# Substitutions at an Antibody Interface with a Bacterial Plasmid Stabilization Protein

A single phenylalanine, the only one at the site, stands out on a helix of the target, with small and aliphatic side chains nearby and several basic residues around it. The target is a plasmid stabilization system protein from bacteria, and the binder is an antibody Fv made of a heavy and a light variable domain. Everything said here about structure or binding is computed from predicted models; no experiment has tested it.

Target sequence: MPAVVRPTSAACADLLAAHDWYEHQSPGLGKDFVRMADAAFAGITRQPLLFPPVHRGLRRVLLRRFPYAVYYRVDDDAIRVIAVLHTAMDLGRLGER

Starting antibody, heavy and light chains: VH: QVQLVQSGGGVVQPGRSLKLSCLASGYSISVYFMNWVKQRPGRGLEWIGRIDPEVDQTHYNQDFKDRFTISRDKSKNTLYLQMNSLRPEDTAVYYCARSQLFLFDDWGQGTLVTVSS VL: DIQMTQSPSTLSASVGDRVTITCKASENVDIFFSWYQQKPGKAPKLLIYGARYKDTGVPSRFSGSGSGTDFTLTISSLQPDDFATYYCGQLYSTPFTFGQGTKVEVK

Backbone model:
């Protein structure tokens, strides 16, 4: 099993967008969001197959404290994070990733 | 207020061992990846490794893996670096640091280790 | 390993100058990039994370830009407190690596 989590450029943009939004709500909240995302990435690395697929081989893990989910797939050479999206968002957006 | 306070340095002879300590206050070390970083004069910063917040899984820079061991005592909120078979090139200031996805945001004050005959 | 190369290694400047430091990664590190300030006898201090976000308490004269492989730290008007050594660092891939440092010194 791959041990390295590699976010796509789109997932990185998702992280920055969420960070910016939370930091604007309250100073320091963006860093708190990043900490929860980091914890999620670490959990994915430990047990990449723990959560069942939700769509076409993509798996999902929820962030603590924040209504966001990390969407990823397990490839032969890496665990690829495809998106970090608000849980209320339409999963159809994943089709373009 | 968050703080990392380091101890355990000193002057030692080549081939000896030394254990560095890093005490955290204001937060639990079981919540963050904790790291060690080496700085020799004029050589910049060199990452040694880190320990996982939830389990005692460690990740090392291969240059240090065979001689250096990272550990922690959660009950004392303390991170450790065990340094074995010390060489003169290990002479440096050693920092503990807390990390997250993009950053090292809390650094200890540094501990000088001098390895000389 | 991802190599981080800073430019210049040493920079002589006067109070009030605009200072620009660059850092180039040997591989794409996207936004997993940060800048640190270190004064003699002190630990490094985080300045910029995610390539462009100032840490709490960092003066507005500091700014970061770039993504991927090319990154820039700018000090818009150098102050006496800013004479220090600056390091870039990547946390994209282990081993995490730092640039060799840029010493900003009095002209």
């Amino acid at each position: 099993m791959p041990a390295v989590v590699r976010p796509t450029s789109a997932a990185c943009a998702d992280l920055l967008a969420a960070h910016d939004w939370y930091e604007h709500q309250s100073p320091g909240l963006g860093k708190d969001f990043v900490r929860m995302a980091d914890a999620a990435f670490a959990g994915i690395t430990r047990q990449p197959l723990l959560f069942p697929p939700v769509h076409r081989g993509l798996r999902r893990v929820l962030l603590r404290r924040f209504p966001y989910a990390v969407y990823y797939r397990v490839d032969d050479d890496a665990i690829r994070v495809i998106a970090v999206l608000h849980t209320a968002m339409d999963l159809g957006r994943l089709g373009e990733r | 207020q968050v703080q990392l306070v380091q101890s355990g340095g000193g002057v030692v002879q080549p081939g000896r061992s030394l254990k560095l300590s890093c005490l955290a206050s204001g937060y639990s070390i079981s919540v963050y990846f904790m790291n060690w970083v080496k700085q020799r004069p004029g050589r910049g910063l060199e990452w040694i490794g880190r320990i996982d917040p939830e389990v005692d899984q460690t990740h090392y820079n291969q240059d240090f893996k065979d001689r250096f061991t990272i550990s922690r005592d959660k009950s004392k909120n303390t991170l450790y670096l065990q340094m074995n078979s010390l060489r003169p090139e290990d002479t440096a200031v050693y920092y503990c640091a807390r990390s997250q996805l993009f950053l090292f945001d809390d650094w200890g004050q540094g501990t000088l280790v001098t390895v000389s005959s | 390993d991802i190599q981080m190369t800073q430019s210049p290694s040493t920079l002589s400047a006067s109070v009030g100058d605009r200072v620009t430091i660059t850092c180039k990664a040997s591989e794409n590190v996207d936004i997993f990039f940060s800048w640190y300030q270190q004064k003699p006898g002190k630990a490094p201090k985080l300045l910029i994370y995610g390539a462009r976000y100032k840490d709490t308490g960092v003066p507005s004269r500091f700014s970061g830009s770039g993504s991927g492989t090319d990154f820039t730290l700018t000090i818009s008007s150098l102050q006496p407190d800013d004479f220090a050594t600056y390091y870039c660092g990547q946390l994209y891939s282990t081993p995490f690596t730092f640039g060799q440092g840029t010493k900003v010194e009095v002209k």

Residues are numbered sequentially along each chain, not by an antibody scheme. In the starting model, heavy Leu101 in CDR-H3 packs against target Val34, Ala37, Asp38 and Phe41. Light Phe32 in CDR-L1 covers target Pro7 and Cys12. Charge pairs surround these contacts: heavy Asp52 and Glu54 with target Arg46, heavy Asp105 and light Asp55 with target Lys31, and light Arg52 with target Asp20. This design is the first running best.

## 1. CDR-H2, CDR-H3, CDR-L1 and light framework

The first trial combines heavy p.Asp52Asn + heavy p.Leu101Gln + light p.Phe32Ser + light p.Tyr49Asp, and it is strongly disfavored by the calculation. The starting design remains the running best. Before the change, Asp52 pairs with target Arg46, Leu101 and Phe32 make the apolar contacts described above, and Tyr49 packs on target His19 and Lys31 while hydrogen bonding to His19. The variant has no reliable modelled pose, so its new contacts cannot be read. A likely reason for the drop is the loss of apolar surface at two positions, though the four changes cannot be separated.

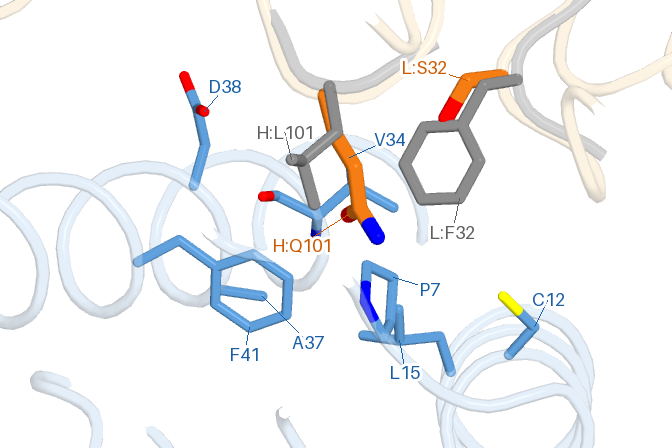
Heavy p.Leu101Gln and light p.Phe32Ser laid onto the earlier pose, with old side chains in gray, new ones in orange and target residues, including Val34, Phe41, Pro7 and Cys12, in blue. Dashes in these pictures mark polar contacts in a single prediction; a bond that most other predictions lack is treated as absent in the text.

## 2. CDR-L2, light position 53

Light p.Tyr53Ile ranks far higher than the starting design and becomes the running best. The tyrosine packs on target Leu16, His19 and Asp20 and hydrogen bonds to Asp20; the isoleucine keeps only the packing on His19. The contact list therefore shrinks while the predicted binding improves greatly, and the contacts do not explain why. Target Asp20 does still have a charged partner in light Arg52.

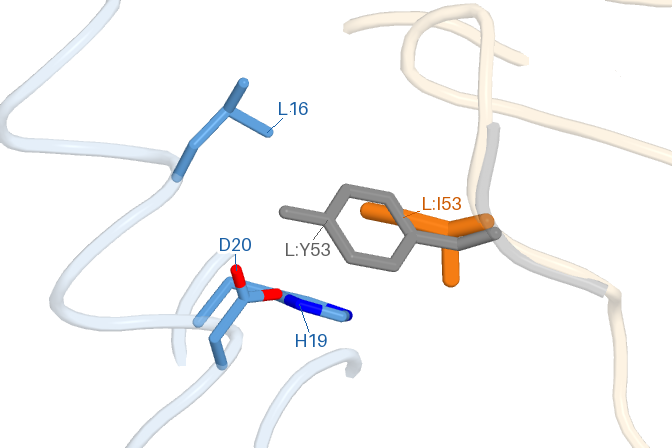
Light p.Tyr53Ile beside target Leu16, His19 and Asp20.

## 3. CDR-H3, heavy position 101

With heavy p.Leu101Tyr, the modelled interaction gets much weaker, and the running best stands. Leucine reaches target Val34, Ala37, Asp38 and Phe41. Tyrosine keeps Asp38 and Phe41, and adds a side-chain hydrogen bond to the backbone of target Val5 and a backbone hydrogen bond to Asp38. Elsewhere, heavy Phe33 loses its packing on target Ala42 and heavy Asp105 its salt bridge with Lys31, while light Ile53 gains Leu16. The larger, more polar side chain probably fits this apolar patch less well, and the new hydrogen bonds do not make up for it.

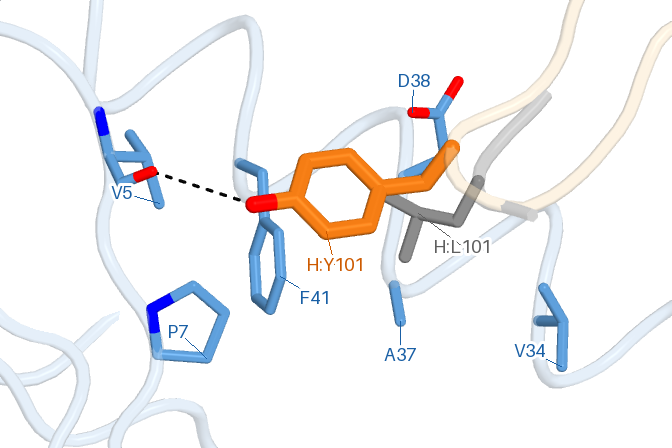
Heavy p.Leu101Tyr near target Val34, Ala37, Asp38 and Phe41.

## 4. CDR-H1, CDR-H3 and CDR-L1

The fourth trial, heavy p.Tyr32Phe + heavy p.Phe102Ile + heavy p.Asp105Leu + light p.Asp30Phe, is predicted to destabilize the complex severely, and none of it is carried forward. Phe32 still packs on target Arg35, as the tyrosine does, and light Phe30 adds target Ser9 to the existing contact with Cys12. The losses lie in CDR-H3: Ile102 has no steady contact where Phe102 packs on Val34, and Leu105 hardly meets Lys31, where Asp105 forms a salt bridge. Leucine has no charge to offer that lysine, which may contribute, but the trial does not isolate any one change.

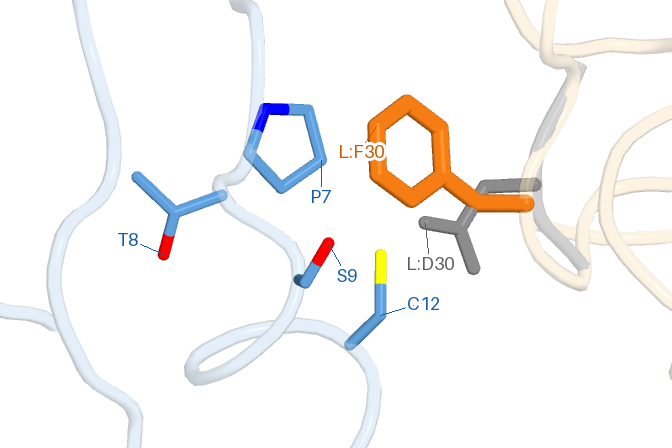
Light p.Asp30Phe near target Ser9 and Cys12.

## 5. CDR-L1, light position 32

Light p.Phe32Arg is predicted to diminish binding sharply, so phenylalanine stays in the running best. The arginine holds on to target Pro7 and hydrogen bonds to the backbone of Val5, but it gives up Cys12. Heavy Tyr32 gains a hydrogen bond to target Arg35, and light Ile53 gains packing on Leu16. These additions do not rescue the ranking. A plausible reason is that a charged side chain is costly to bury where an aromatic ring sat against apolar surface.

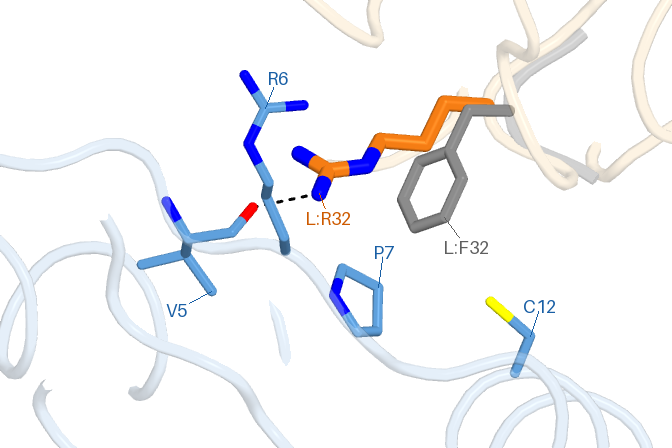
Light p.Phe32Arg near target Val5, Pro7 and Cys12.

## 6. CDR-H2, CDR-H3 and CDR-L2

Heavy p.Asp52Phe + heavy p.Leu101Asp + heavy p.Asp105Phe + light p.Arg52Gly ranks far lower than the running best, which is kept. No trustworthy pose emerges for the variant. What it puts at risk is clear from the earlier model: salt bridges from Asp52 to target Arg46, from Asp105 to Lys31 and from light Arg52 to Asp20, as well as Leu101's apolar packing. The set removes all three charged partners and places an acid at 101, close to target Asp38, so lost and mismatched charge is a reasonable suspicion for the group as a whole.

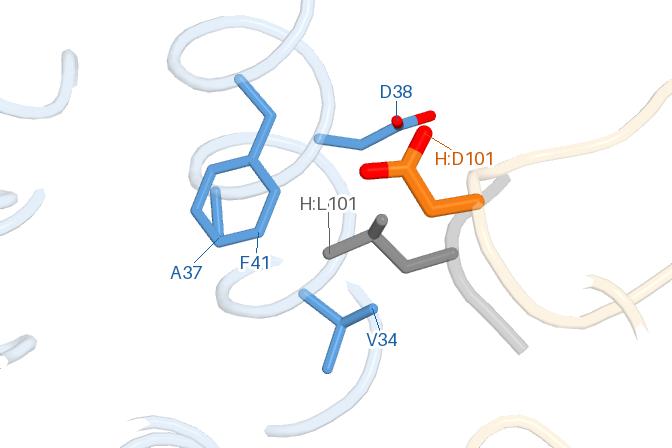
Heavy p.Leu101Asp laid onto the earlier pose, near target Val34, Ala37, Asp38 and Phe41.

## 7. CDR-L3, light position 92

Light p.Tyr92Trp is favored by the calculation, by a plain margin, and joins the running best. Tyrosine packs on target Arg6, whereas tryptophan is modelled against the neighboring Pro7. The larger aromatic surface probably suits the proline, and the change stands alone, so the predicted gain belongs to it.

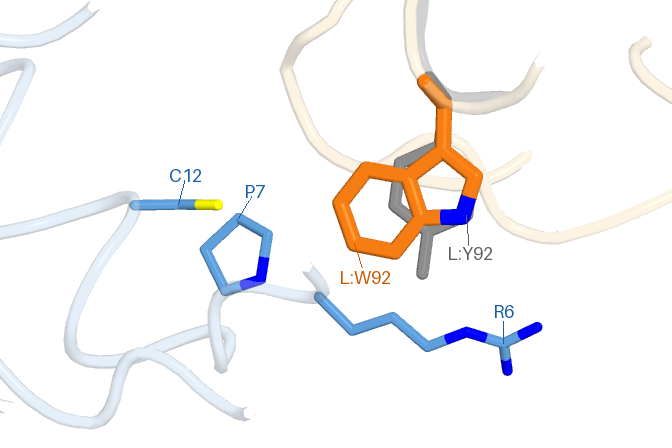
Light p.Tyr92Trp near target Arg6 and Pro7.

## 8. CDR-H1, CDR-H2, CDR-H3 and CDR-L1

In this trial, heavy p.Tyr32Glu + heavy p.Val55Glu + heavy p.Leu101Val + light p.Asp30Ser, the modelled interaction becomes far weaker, and the running best is unchanged. Glu55 does form a salt bridge with target Arg46, but heavy Asp52 loses its own to the same residue. Val101 keeps Asp38 and Phe41 and gains a backbone hydrogen bond to Asp38, yet loses Leu15, Val34 and Ala37. Glu32 has only slight contact with Arg35, as does Ser30 with Cys12. Heavy Gln100 also drops its hydrogen bond to the backbone of Arg35, and heavy Arg98 comes close to that like-charged residue. The shorter valine may leave apolar surface uncovered, though its share of the loss is unknown.

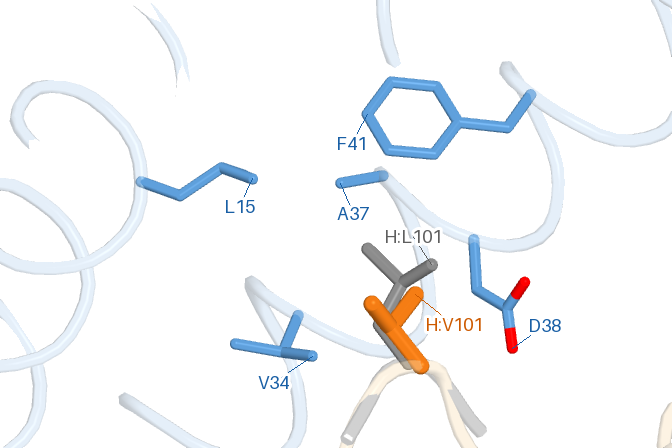
Heavy p.Leu101Val near target Leu15, Val34, Ala37, Asp38 and Phe41.

## 9. CDR-H2, CDR-H3 and CDR-L3

Heavy p.Glu54Leu + heavy p.Phe102Trp + heavy p.Leu103Phe + light p.Ser93Asp is predicted to boost binding, plainly rather than hugely, and all four substitutions enter the running best. Trp102 keeps target Leu15 and Val34 and adds Leu16 and His19. Phe103 packs on Lys31, which Leu103 hardly meets, and Asp93 forms a salt bridge with Arg6, where serine has no steady contact. Leu54 still packs on Arg46 but gives up its salt bridge.

Heavy Arg50 now hydrogen bonds to the backbone of target Ala3, heavy His59 packs on Ala3, and light Arg52 packs on Leu16; heavy Asp105 loses its salt bridge with Lys31. Broader aromatic contact and the new charge pair may together outweigh the lost ones, but the credit cannot be divided.

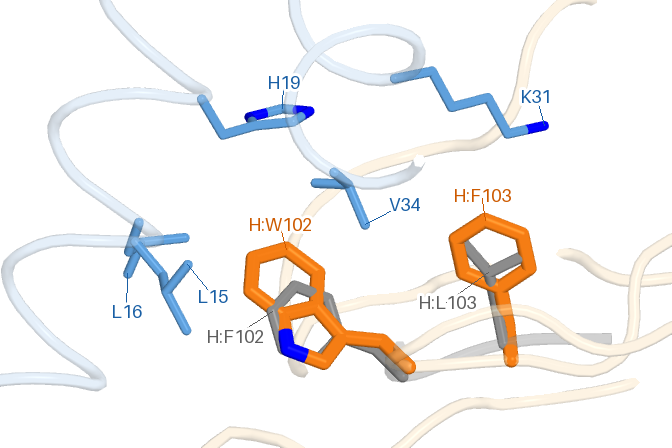
Heavy p.Phe102Trp and heavy p.Leu103Phe near target Leu16, His19, Lys31 and Val34.

## 10. CDR-H3 and CDR-L1

The combination heavy p.Ser99Val + heavy p.Gln100Ile + heavy p.Phe103Tyr + light p.Phe32Met is heavily disfavored by the calculation and is not kept. Several contacts hold or grow: Ile100 packs on target Val34 and Asp38 as well as Arg35, Tyr103 stays on Lys31, and Val99 touches Asp38 as lightly as serine does. Light Asp30 gains a hydrogen bond to Ser9, light Thr94 packs on Val4, and heavy Leu101 gains a backbone hydrogen bond to Asp38. The visible loss is at light 32, where methionine has no steady contact in place of phenylalanine's packing on Pro7 and Cys12. Losing that aromatic surface may matter, but the grouping leaves this open.

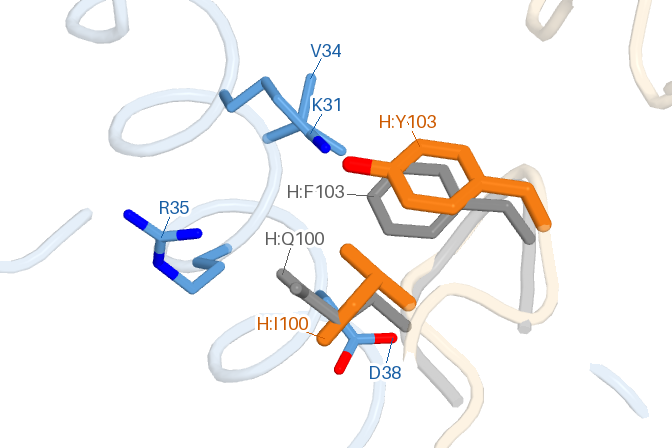
Heavy p.Gln100Ile and heavy p.Phe103Tyr near target Lys31, Val34, Arg35 and Asp38.

## 11. CDR-H3, heavy position 101

Heavy p.Leu101Phe ranks far lower, and leucine is retained in the running best. Phenylalanine stays on target Asp38 and Phe41, adds Ala42 and gains a backbone hydrogen bond to Asp38, but it no longer packs on Leu15 or Val34. Farther away, heavy Arg50 and His59 lose their contacts with Ala3. Heavy Tyr32 exchanges packing on Arg35 for a hydrogen bond, and heavy Gln100 gains Asp38. The bulkier ring probably cannot occupy leucine's place without disturbing its surroundings.

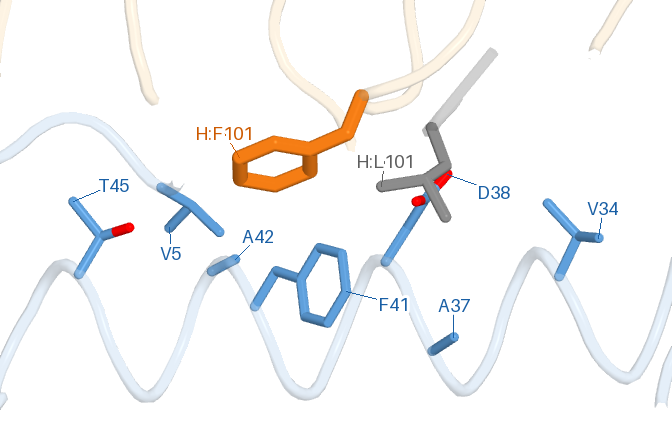
Heavy p.Leu101Phe near target Val34, Asp38, Phe41 and Ala42.

## 12. CDR-H1, CDR-H2, CDR-L1 and light framework

Heavy p.Phe33Tyr + heavy p.His59Trp + light p.Phe32Met + light p.Tyr49Val is predicted to weaken the complex greatly, leaving the running best as it was. Tyr33 trades packing on target Ala42 for a hydrogen bond to Thr45, and Trp59 trades packing on Ala3 for a hydrogen bond to the backbone of Pro2. Met32 keeps Pro7 but not Cys12. Val49 has no steady contact where Tyr49 packs on His19 and Lys31 and hydrogen bonds to His19; valine's side chain cannot form that bond, a possible part of the loss.

The whole pose also shifts. Heavy Leu101 moves from Val34 to Val5, heavy Tyr32 leaves Arg35, and heavy Arg50 loses the Ala3 backbone. Heavy Ser30 gains a backbone hydrogen bond to Arg46, and heavy Gln100 gains Asp38. No single change can be blamed.

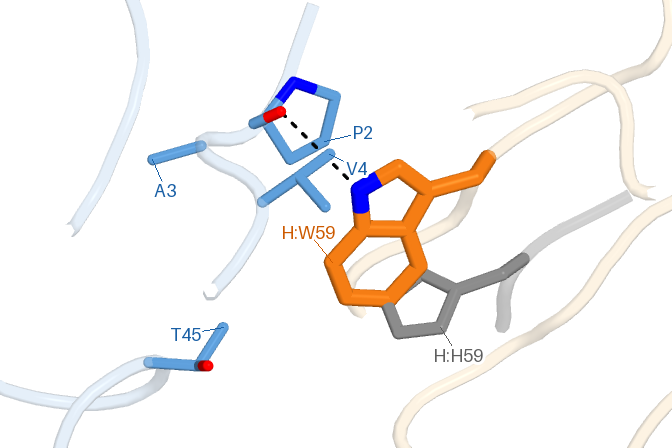
Heavy p.His59Trp near target Pro2 and Ala3.

## 13. CDR-H3 and CDR-L1

Heavy p.Gln100Tyr + heavy p.Leu101His + heavy p.Phe103Leu + light p.Asp30Tyr ranks lower than the running best, by a plain margin, and is set aside. Tyr100 adds target Lys31 to Arg35, and Tyr30 adds Ser9 to Cys12. His101 keeps Asp38 and Phe41 and gains Val4 and a backbone hydrogen bond to Asp38, but loses Leu15 and Val34. Leu103 hardly meets Lys31. Heavy Trp102 also loses His19, and light Arg52 and Ile53 both lose Leu16. A polar histidine is probably a poorer match for the apolar patch, though the other changes may contribute.

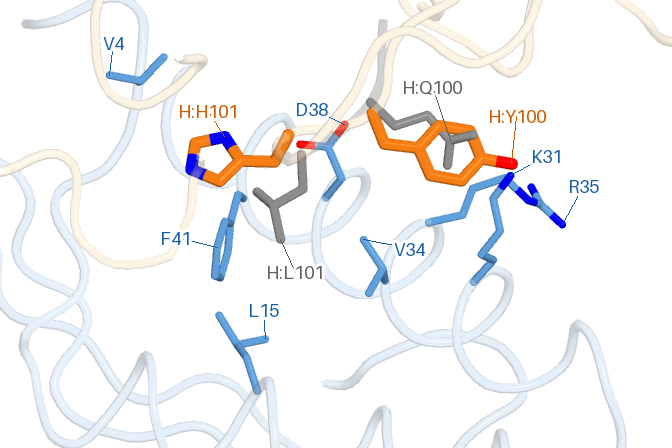
Heavy p.Leu101His and heavy p.Gln100Tyr near target Val4, Lys31, Arg35, Asp38 and Phe41.

## 14. CDR-H3, CDR-L1 and CDR-L3

The trial of heavy p.Phe103Trp + light p.Ile31Arg + light p.Phe32Lys + light p.Phe96Val yields a far weaker modelled interaction, and the running best remains in place. The variant has no dependable pose. In the earlier model, Phe103 packs on target Lys31, Ile31 on Cys12 and Leu16, Phe32 on Pro7 and Cys12, and Phe96 on Val4. Two new positive charges in CDR-L1 replace apolar side chains there, a likely but unisolated cause.

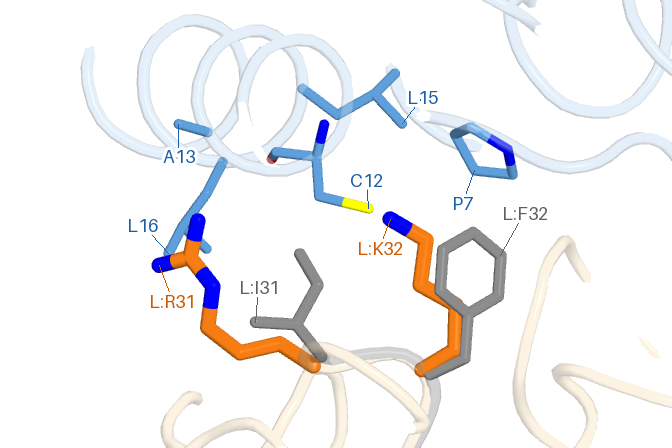
Light p.Phe32Lys and light p.Ile31Arg laid onto the earlier pose, near target Pro7, Cys12 and Leu16.

## 15. CDR-H2, CDR-H3 and CDR-L2

Heavy p.Pro53Arg + heavy p.Ser99Tyr + heavy p.Leu101Asp + light p.Asp55Ser is predicted to destabilize the complex by a large margin, so the running best is kept. Again the pose is too uncertain to read. Pro53 and Ser99 have only slight contact beforehand, with target Arg46 and Asp38. The more substantial contacts at stake are Leu101's packing on Leu15, Val34, Asp38 and Phe41, and light Asp55's salt bridge with Lys31. Arg53 would also bring positive charge toward Arg46, and such repulsion may add to the loss.

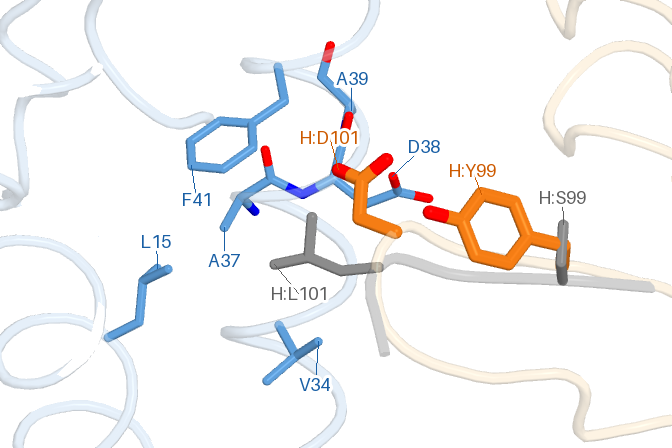
Heavy p.Leu101Asp and heavy p.Ser99Tyr laid onto the earlier pose, near target Val34, Asp38 and Phe41.

## 16. CDR-H3, heavy position 100

Heavy p.Gln100Ile ranks about level with the running best, which keeps its glutamine. Isoleucine packs on target Val34 and Asp38 in addition to Arg35, heavy Leu101 gains a backbone hydrogen bond to Asp38, and light Trp92 gains one to Arg6. Against this, heavy Trp102 loses His19 and heavy Arg98 sits near the like-charged Arg35. Gains and losses may simply offset. Since this change alone is nearly neutral, it is unlikely by itself to account for the large drop in trial 10.

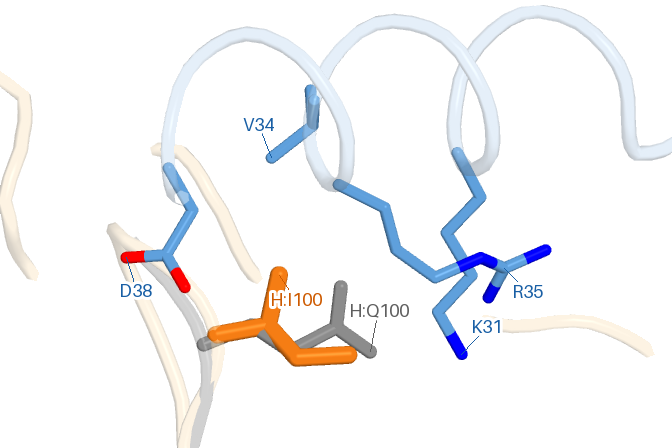
Heavy p.Gln100Ile near target Val34, Arg35 and Asp38.

## The final design and what the target favors

The overall best is the design reached in trial 9, which ranks far above the starting antibody. It carries heavy p.Glu54Leu + heavy p.Phe102Trp + heavy p.Leu103Phe and light p.Tyr53Ile + light p.Tyr92Trp + light p.Ser93Asp.

Final antibody, heavy and light chains: VH: QVQLVQSGGGVVQPGRSLKLSCLASGYSISVYFMNWVKQRPGRGLEWIGRIDPLVDQTHYNQDFKDRFTISRDKSKNTLYLQMNSLRPEDTAVYYCARSQLWFFDDWGQGTLVTVSS VL: DIQMTQSPSTLSASVGDRVTITCKASENVDIFFSWYQQKPGKAPKLLIYGARIKDTGVPSRFSGSGSGTDFTLTISSLQPDDFATYYCGQLWDTPFTFGQGTKVEVK

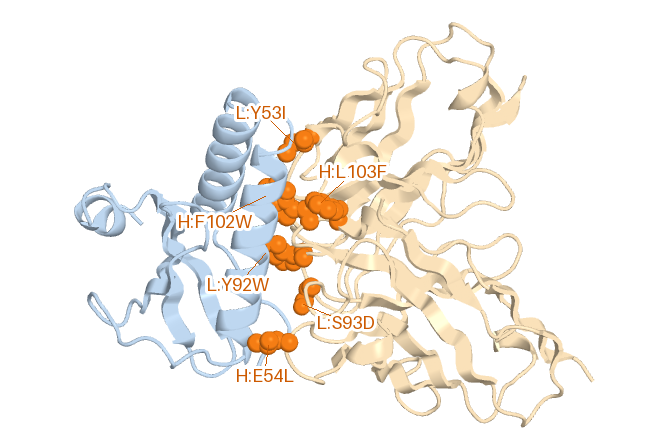
The whole final complex, with the target in pale blue, the antibody in pale orange and the side chains that differ from the start as orange spheres.

The predictions favor leucine at heavy 101, against target Leu15, Val34, Asp38 and Phe41. Tyrosine and phenylalanine each fail there alone; glutamine, aspartate, valine and histidine fail only in groups, so their own cost is less certain. At light 32 they favor phenylalanine over Pro7 and Cys12. Arginine alone is strongly disfavored, while serine, methionine and lysine appear only in losing combinations.

Light isoleucine 53 and tryptophan 92 are supported individually, the former without a clear explanation. Heavy Leu54, Trp102 and Phe103 and light Asp93 are supported only as a set. Heavy 100 accepts glutamine or isoleucine about equally.

Charge should complement the target: acids toward Arg6, Arg46 and Lys31, and a base toward Asp20. The support is tentative, because heavy Asp52 and light Arg52 and Asp55 are replaced only within losing groups. Nor is every salt bridge essential, since those of heavy Glu54 and Asp105 disappear in a design that ranks higher. What the predictions advise against most clearly is bulk at heavy 101 and positive charge at light 32, even when new hydrogen bonds come with them.